Interviewer: The target is an SMI1/KNR4 family protein from Ruminococcus, and the binder is an 83-residue minibinder. Every structure and every binding effect discussed here is computed from models, not measured, so each one is a prediction.

Target sequence: MREVHNGFFENINVEKLFDEDDEYTFPPFTDEELEETEKAIGWKLPKSYIALLKIRNGGSINYNEFEDCWLSVIYGVSSGEGLADMYDNWINEWQYPNIGIPFGETQSAGHDMYFMDFGSVDENGEPRIVLVDNELDNSVTFVANNLEEFLTMIYNHEEV

Starting binder sequence: MLSEKEKHKILKDFNRFLRQYSPKESIRFNDVFYEVLMGEIGDGLENLDDLEEALLEYVGGDDEKMREVFKEFLSKLKKKYAQ

In silico complex, binder last:
Amino acid sequence: MREVHNGFFENINVEKLFDEDDEYTFPPFTDEELEETEKAIGWKLPKSYIALLKIRNGGSINYNEFEDCWLSVIYGVSSGEGLADMYDNWINEWQYPNIGIPFGETQSAGHDMYFMDFGSVDENGEPRIVLVDNELDNSVTFVANNLEEFLTMIYNHEEV
Amino acid sequence: MLSEKEKHKILKDFNRFLRQYSPKESIRFNDVFYEVLMGEIGDGLENLDDLEEALLEYVGGDDEKMREVFKEFLSKLKKKYAQ
Repeated sequence: MREVHNGFFENINVEKLFDEDDEYTFPPFTDEELEETEKAIGWKLPKSYIALLKIRNGGSINYNEFEDCWLSVIYGVSSGEGLADMYDNWINEWQYPNIGIPFGETQSAGHDMYFMDFGSVDENGEPRIVLVDNELDNSVTFVANNLEEFLTMIYNHEEV
Repeated sequence: MLSEKEKHKILKDFNRFLRQYSPKESIRFNDVFYEVLMGEIGDGLENLDDLEEALLEYVGGDDEKMREVFKEFLSKLKKKYAQ
């Protein structure tokens, strides 16, 4: 029986975005781990992100299939080196703006980051996806209307 | 020669390795690493020894810290891929 992931990612095989046997993927998270993460970062994860992480709890982009993708890693929920730990690093150490969730590393090693920007949330509670450039005074560039659109663009080899 | 997918794997590993350094250092080290690996020099590299040599030649003698960082990373990476 196939589970329905709250209507997200029905039109793409999101697992194909990620490397197999990836050290950036954590075991399935518990309700307690999710709660701890949300408390630590001060944001509730959008339903699309929770749906994604239930399919695959973080991971690296499969560059065998998506070689031109700027996105490198999506953070998972973990008590170890996951979203909460990386959030503290990016917001407090790197001084990225506290506008939402820095969910996606790029190949830049911190020059820019993909964020879920809660300053613009759609009718379904899904935040827009932006690229924040720490080296250009934290300038914000629109990327996609929500996480599902963002990942669909990558899956279809569209520039993000 | 190093394929594009091998280069991206190496770069991802380096980006993770840089997490131990400050933001300023990470940017500084990655700017050089990315330029060598992903730029024209990278097109001719056949293996990790070639990459290390190219990185050290690009840096020259003026930045002892960066040379140490690249040597340490490549040492770890060569062990990882020796199998």

The first variant carries two substitutions on the binder's helix 1, E4K and K12R. What do they do?

Designer: The predicted effect is positive, so K4 and R12 both join the parent sequence. In the starting model, the binder's E4 makes only slight contact with the target's E67, another acid. K4 lies against E67 and forms a salt bridge with D68. At position 12, lysine already pairs with the target's D19 and hydrogen-bonds to S60. Arginine keeps the D19 salt bridge and adds hydrogen bonds to the backbone of I61 and S72 and to the S72 side chain. A likely reason is that positive charge suits this acidic stretch, though the two substitutions are not separated.

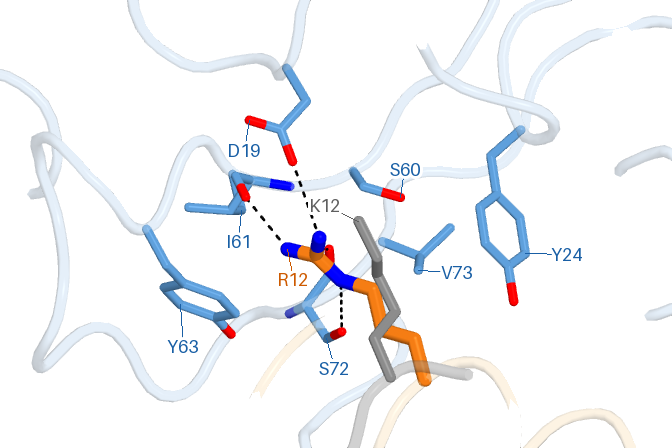
K12R, with the old side chain in gray, the new one in orange and target residues D19, Y24, S60, I61, Y63, S72 and V73 in blue. In every panel, a dashed line is a polar contact in that particular model; some don't hold up in repeat predictions, and the text doesn't count them.

Interviewer: Next is N30V, alone. N30 sits on the binder's helix 2, facing the target loop around A109. What happens when that polar side chain becomes a greasy one?

Designer: This variant is inferior by the score, and N30 stays. The contacts at the site hardly change, since asparagine and valine both rest against A109. Elsewhere, the binder's R19 loses its salt bridge with the target's E105, while H8 and R16 pick up contacts with Q107 and Y24. Perhaps valine's inability to hydrogen-bond matters beside this polar loop, but the modelled contacts give only a partial explanation.

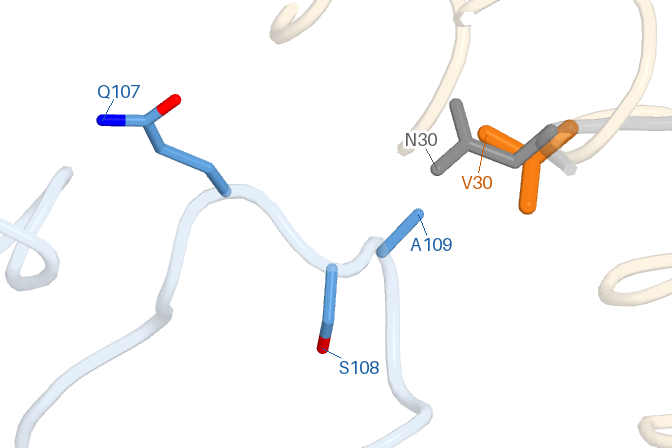
N30V beside target residues Q107, S108 and A109.

Interviewer: The third variant pairs R12K with Y34M. One puts lysine back at position 12; the other replaces an aromatic residue on helix 2 that lies against the target's W70 and Q107. How does it compare?

Designer: It comes out about level with the parent sequence, which is kept. K12 touches Y24 and S60 and hydrogen-bonds to S60, but the salt bridge with D19 and the hydrogen bonds at I61 and S72 are gone. M34 still rests on W70 without reaching Q107. That is a visible loss of contacts for no clear predicted cost. One substitution may be offsetting the other, but the pair cannot show it.

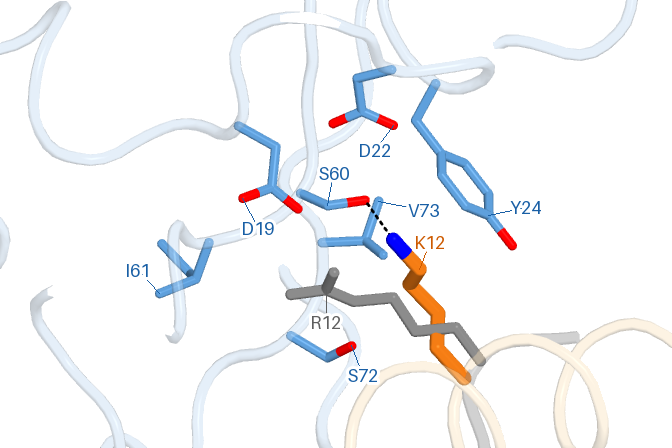
R12K near target residues D19, D22, Y24, S60, I61, S72 and V73.

Interviewer: Then K5S with R12Y, both on helix 1. In the parent sequence, K5 forms a salt bridge with the target's D19 and lies along N64. What follows from a small side chain there and an aromatic one at position 12?

Designer: The result is a poorer predicted binder, so K5 and R12 remain. S5 keeps a hydrogen bond to N64 but has no charge to offer D19. Y12 lies against Y24, S60 and V73, yet loses arginine's salt bridge with D19 and its hydrogen bonds at I61 and S72. The likely cost is the removal of two positive charges that both face D19, although the variant cannot say which matters more.

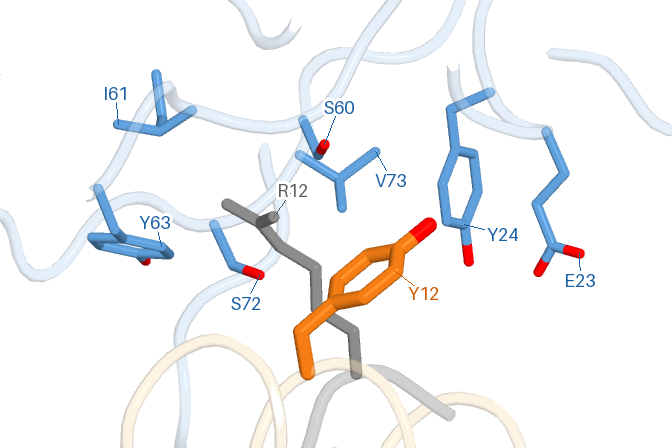
R12Y among target residues E23, Y24, S60, I61, Y63, S72 and V73.

Interviewer: What about R12S with P23N? P23 is at the start of helix 2, against the target helix that carries E93 and W94.

Designer: The predicted effect is negative, and neither substitution is carried forward. S12 is left with only faint contacts to Y24, S72 and Q107, where arginine had a salt bridge and several hydrogen bonds. N23 still touches W94 and hydrogen-bonds to it, but no longer rests on E93. Serine is probably too short and uncharged to do arginine's work. Whether N23 helps or hurts stays hidden in the pair.

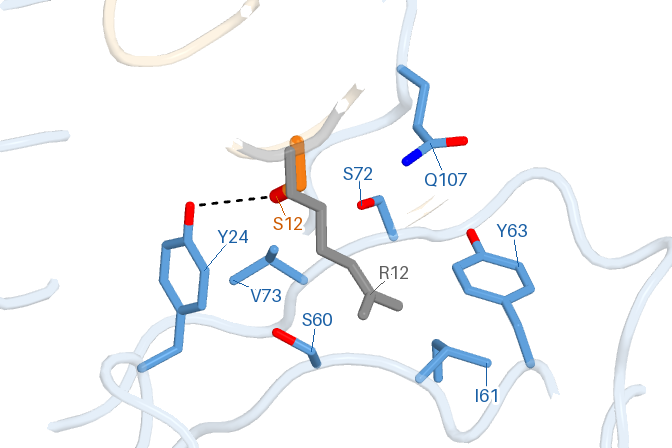
R12S near target residues Y24, S60, I61, Y63, S72, V73 and Q107.

Interviewer: The sixth variant combines R16K on helix 1 with N30Y on helix 2. R16 forms salt bridges with the target's E23 and E81, and N30 rests on A109. How do they fare?

Designer: By the score this variant is superior, and K16 and Y30 enter the parent sequence. K16 holds on to E23 but gives up E81. Y30 spreads over Q107, S108, A109 and H111, and its side chain hydrogen-bonds to the backbone of Q107. Its neighbor D31 gains a hydrogen bond to H111. Tyrosine plausibly suits this loop because it offers both a broad ring and a polar group, but the gain belongs to the pair.

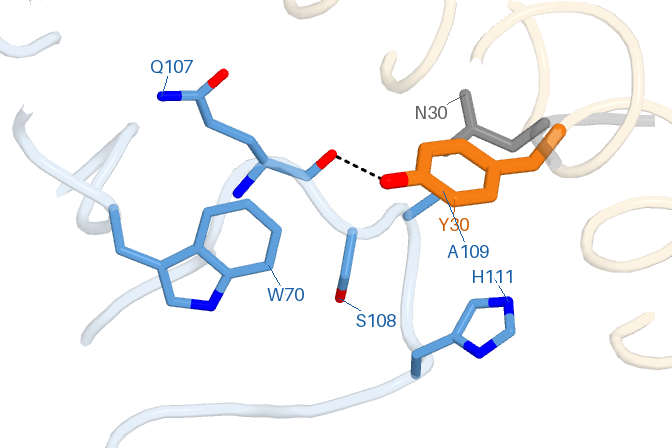
N30Y against target residues W70, Q107, S108, A109 and H111.

Interviewer: S26Q comes by itself. S26 is on helix 2, resting against the target's W94. Does a longer polar side chain change much?

Designer: It makes a better predicted binder, and Q26 is kept. The listed contact is the same before and after, with residue 26 lying against W94. Nearby, R19 moves from M86 to W90 and hydrogen-bonds to the backbone of A109, while R12 gains a hydrogen bond to S60. Glutamine's extra length may cover more of the tryptophan, but that is a guess from size.

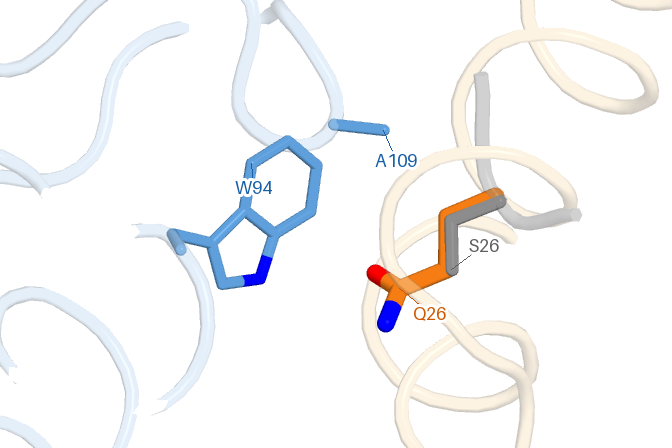
S26Q beside target residues W94 and A109.

Interviewer: Now K4S with R12W. K4 pairs with the target's D68, and R12 with D19. Can serine and tryptophan stand in for them?

Designer: The predicted effect is strongly negative, and the parent sequence is unchanged. The model does not place this variant on the target reliably, so there are no new contacts to interpret. What is certain is that two positive charges are gone from a region where the target shows D19, E67 and D68. That loss is a reasonable suspect, with the blame undivided between the two positions.

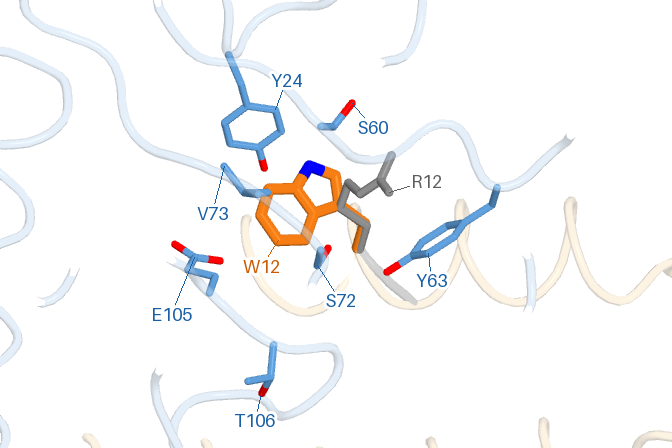
R12W laid onto the earlier design's pose, with target residues Y24, S60, Y63, S72, V73, E105 and T106.

Interviewer: Position 23 returns, this time alone, as P23H. The proline lies against the target's E93 and W94. What does histidine do?

Designer: This one is far inferior by the score, so P23 stays. The local contacts look healthy: H23 still rests on E93 and W94, and its backbone even gains a hydrogen bond to E93. On helix 1, N15 loses its hydrogen bond to the backbone of S108. That seems too little to account for so large a drop, and the contacts leave the result largely unexplained.

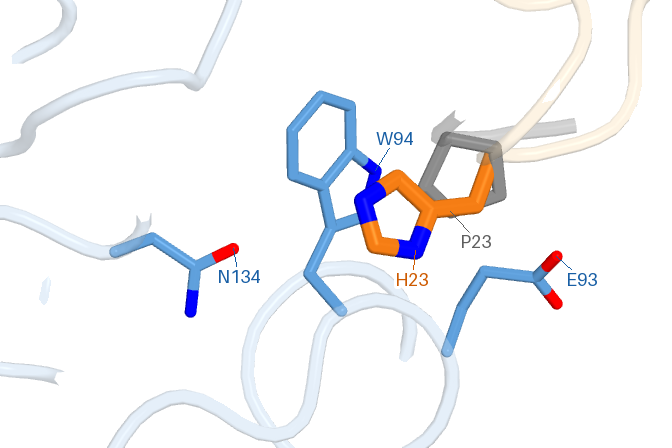
P23H near target residues E93, W94 and N134.

Interviewer: L11H is next, another single substitution. L11 is in the middle of helix 1, against the target's Q107. Could a side chain that hydrogen-bonds do better there?

Designer: It is a much poorer predicted binder, and L11 is retained. H11 does hydrogen-bond to the backbone of Q107 while still resting on that residue. Meanwhile K4 loses its contact with E67, and K5 its contact with Y63. Leucine's greasy character may be worth more at this spot than the added hydrogen bond.

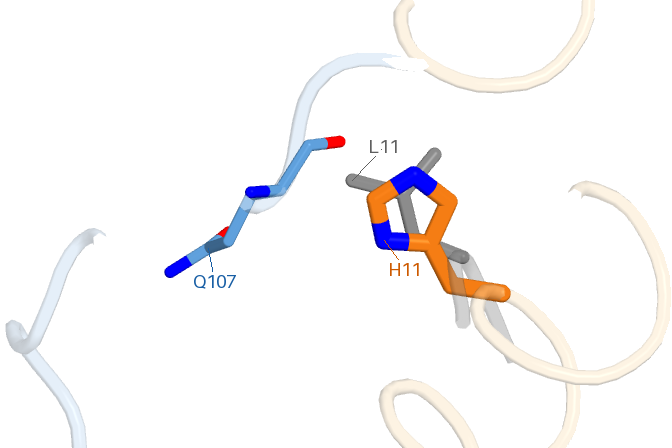
L11H beside target residue Q107.

Interviewer: The next variant joins R12G and L18F. Glycine removes the side chain at position 12, and phenylalanine enlarges L18, which only grazes the target's A109. What is the effect?

Designer: Predicted binding falls sharply, and both residues stay as they were. Again the model gives no dependable placement, so neither new residue has contacts worth reading. Glycine has nothing with which to replace arginine's salt bridge to D19 or its hydrogen bonds around S60, I61 and S72. Phenylalanine's extra bulk may also contribute, and this pair does not separate the two.

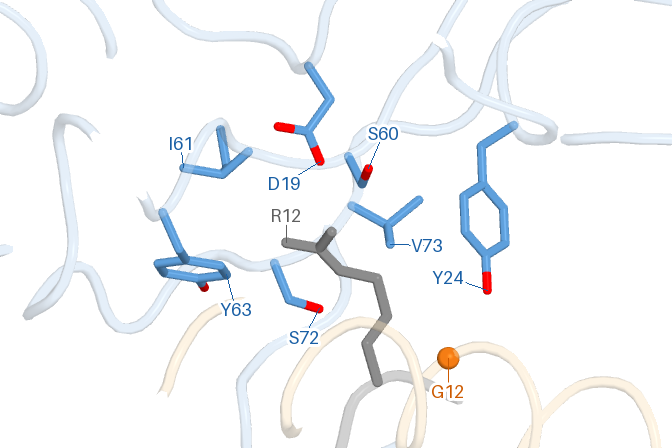
R12G with target residues D19, Y24, S60, I61, Y63, S72 and V73.

Interviewer: K4Y and L11R come together. Tyrosine would replace the lysine that pairs with D68, and arginine the leucine on Q107. What is the verdict?

Designer: The variant is inferior by the score, so K4 and L11 remain. Y4 rests on Y63 and E67 and hydrogen-bonds to the backbone of E67, but the salt bridge with D68 is lost. R11 still lies on Q107 and reaches S72 with a hydrogen bond. H8, however, loses its hydrogen bonds to Q107 and to the backbone of E67. New contacts at both sites do not compensate, perhaps because tyrosine lacks lysine's charge.

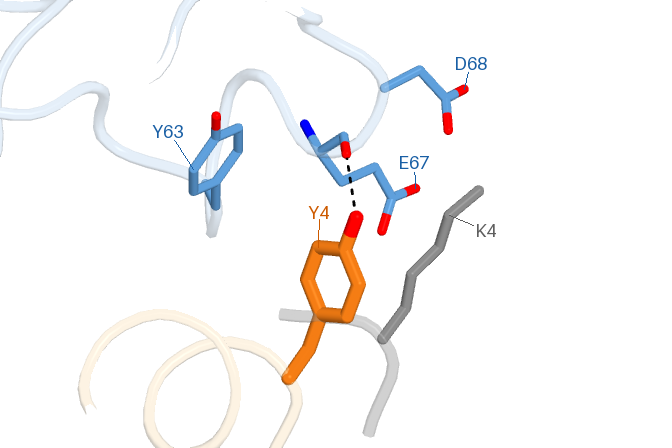
K4Y near target residues Y63, E67 and D68.

Interviewer: Then L18R with R19H, adjacent residues on helix 1. R19 lies on the target's W90, pairs with E105 and hydrogen-bonds to the backbone of A109. Does moving the arginine over by one work?

Designer: The predicted effect is strongly negative, and the parent sequence stands. No trustworthy placement emerges, so the new contacts are unknown. Histidine is shorter than arginine and carries less positive charge, which makes it a doubtful partner for E105. R18 places a charge where a greasy residue was. Either change could be responsible.

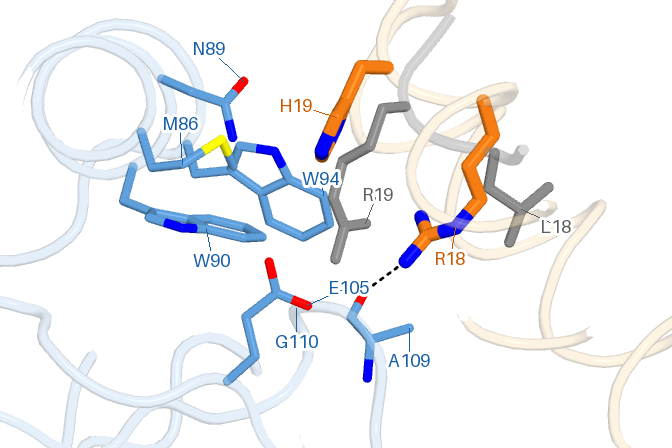
R19H and L18R with target residues M86, N89, W90, W94, E105, A109 and G110.

Interviewer: R19F tests position 19 alone. With M86 and W90 close by on the target, does an aromatic ring suit it?

Designer: Not according to the prediction, which makes it a far poorer binder, and R19 is kept. F19 does lie against both M86 and W90. It gives up the salt bridge with E105 and the hydrogen bond to the backbone of A109, and N15 loses its hydrogen bond to the backbone of Q107. Greasy contact apparently does not repay the lost charge.

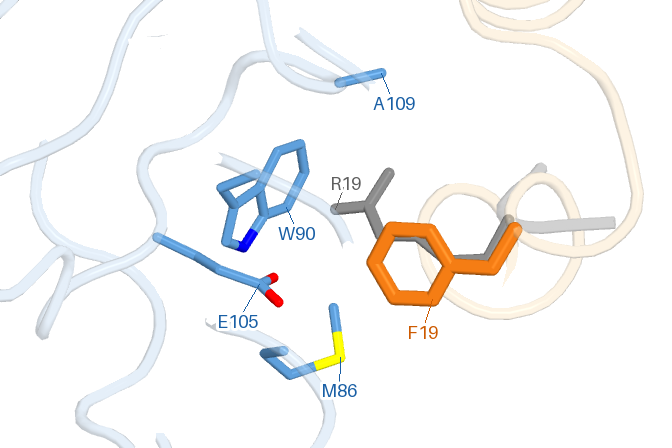
R19F against target residues M86, W90, E105 and A109.

Interviewer: L18F now appears without a partner. What does the larger side chain do by itself?

Designer: Even alone, it is far inferior by the score, and L18 remains. F18 has no lasting contact with the target, and its neighbors suffer: N15 loses its hydrogen bond to the backbone of Q107, and R19 the one to the backbone of A109. The bulkier ring may disturb how this part of helix 1 sits, though that is an inference.

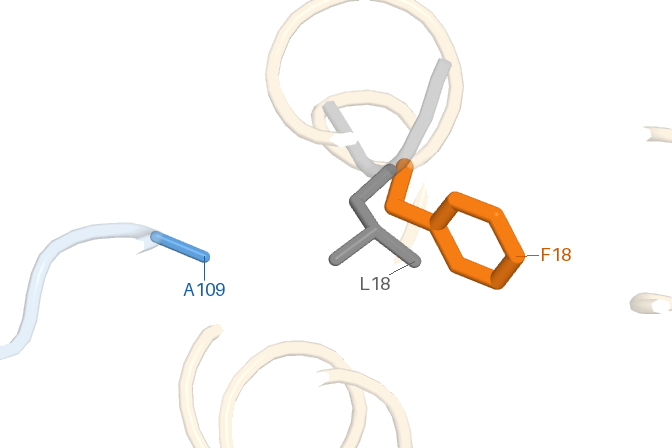
L18F near target residue A109.

Interviewer: K9N and N15L are paired next. K9 lightly contacts the target's D19, Y63 and N64, while N15 rests on A109 and hydrogen-bonds to the backbone of Q107 and S108. What changes?

Designer: Predicted binding is much weaker, and neither substitution is adopted. N9 keeps only a trace of contact with D19. L15 still rests on A109 but cannot make the two hydrogen bonds. H8 also loses its hydrogen bonds to Q107 and to the backbone of E67. The loss of polar contacts at position 15 is a plausible cause, but K9N may share it.

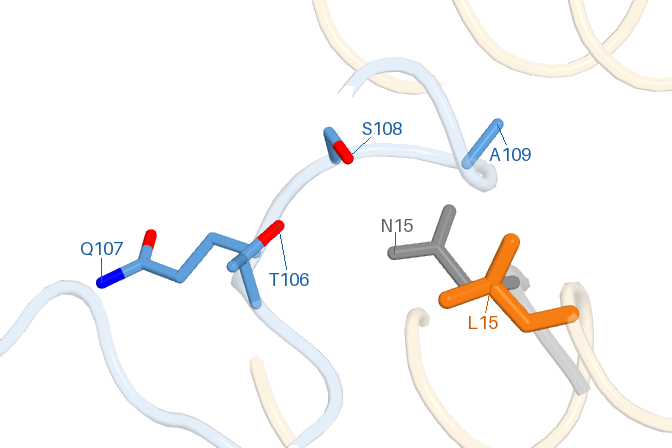
N15L with target residues T106, Q107, S108 and A109.

Interviewer: H8E comes with M38F. H8 touches the target's Y63, E67 and Q107, whereas M38, on helix 2, has no steady contact with the target. Isn't a negative charge risky so close to D68?

Designer: It looks risky, yet the variant is a better predicted binder, and E8 and F38 join the parent sequence. E8 does sit near the like-charged D68, but it hydrogen-bonds to that residue's backbone and to Q107, and still rests on Y63. K4 now also lies against D68, K5's backbone hydrogen-bonds to E67, and K9 reaches Y63. R12 loses its hydrogen bonds to the side chains of S60 and S72. F38 remains clear of the target, so the contacts cannot reveal its share.

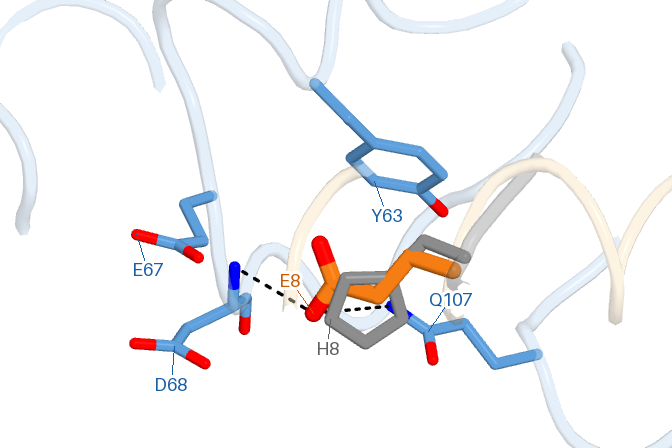
H8E among target residues Y63, E67, D68 and Q107.

Interviewer: And E8D with N15I? One keeps the charge but shortens the side chain; the other swaps a polar residue for a greasy one.

Designer: The predicted effect is negative, so E8 and N15 stay. D8 touches only Y63, without the hydrogen bonds to Q107 and the backbone of D68. I15 rests on Q107 and A109 but loses its hydrogen bond to the backbone of Q107. Aspartate is probably too short here and isoleucine cannot hydrogen-bond, though the pair does not divide the cost.

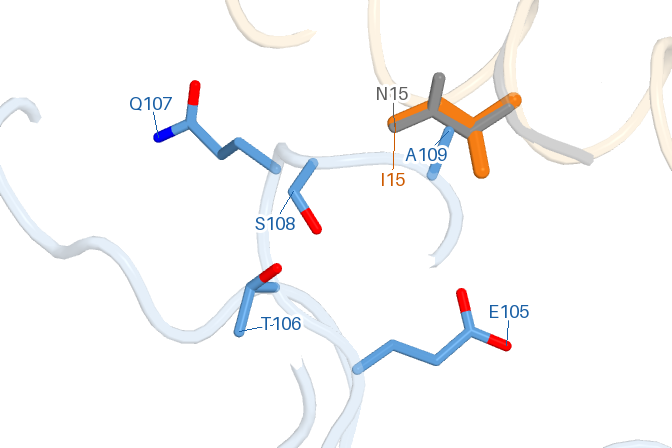
N15I beside target residues E105, T106, Q107, S108 and A109.

Interviewer: That was the last variant. Which sequence is the best overall?

Designer: It is the one that gained H8E and M38F, on top of E4K, K12R, R16K, N30Y and S26Q. It is far superior to the starting design by the score, and its interface is modelled with confidence.

Final binder sequence: MLSKKEKEKILRDFNKFLRQYSPKEQIRFYDVFYEVLFGEIGDGLENLDDLEEALLEYVGGDDEKMREVFKEFLSKLKKKYAQ

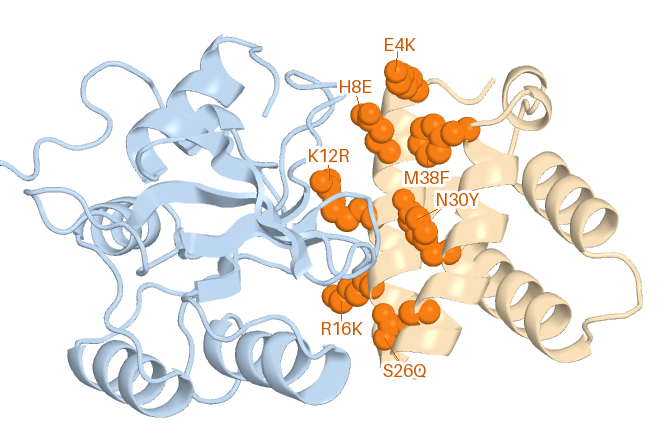
The whole final complex, with the target in pale blue, the binder in pale orange and the side chains that differ from the start as orange spheres.

Interviewer: So what does this target want from a binder?

Designer: The predictions favor a basic helix 1 with a few precise polar contacts. K4 faces E67 and D68, R12 faces D19, K16 faces E23, and R19 faces E105. Position 19 has the clearest support, because phenylalanine alone is predicted to be much worse. At position 12, the uncharged replacements all fall in losing pairs, while lysine, paired with Y34M, roughly holds level.

Between those charges, L11 and L18 are best left alone: L11H and L18F each cause a large predicted loss unaided. N15 seems to need its hydrogen bond to the target's Q107 backbone, since both greasy replacements lose, though always with a partner. E8 appears useful for its length and hydrogen bonds, despite the nearby D68, but it too was only tested in pairs.

On helix 2, the predictions favor Q26 against W94, supported by a single substitution, and a tyrosine at position 30 that can both cover the Q107–H111 loop and hydrogen-bond to it. Valine alone does worse at 30. P23 should stay, even though the contacts do not show why histidine fails. The general caution is to avoid trading a charge or a hydrogen bond for greasy contact alone, and not to assume that one new hydrogen bond makes a variant better.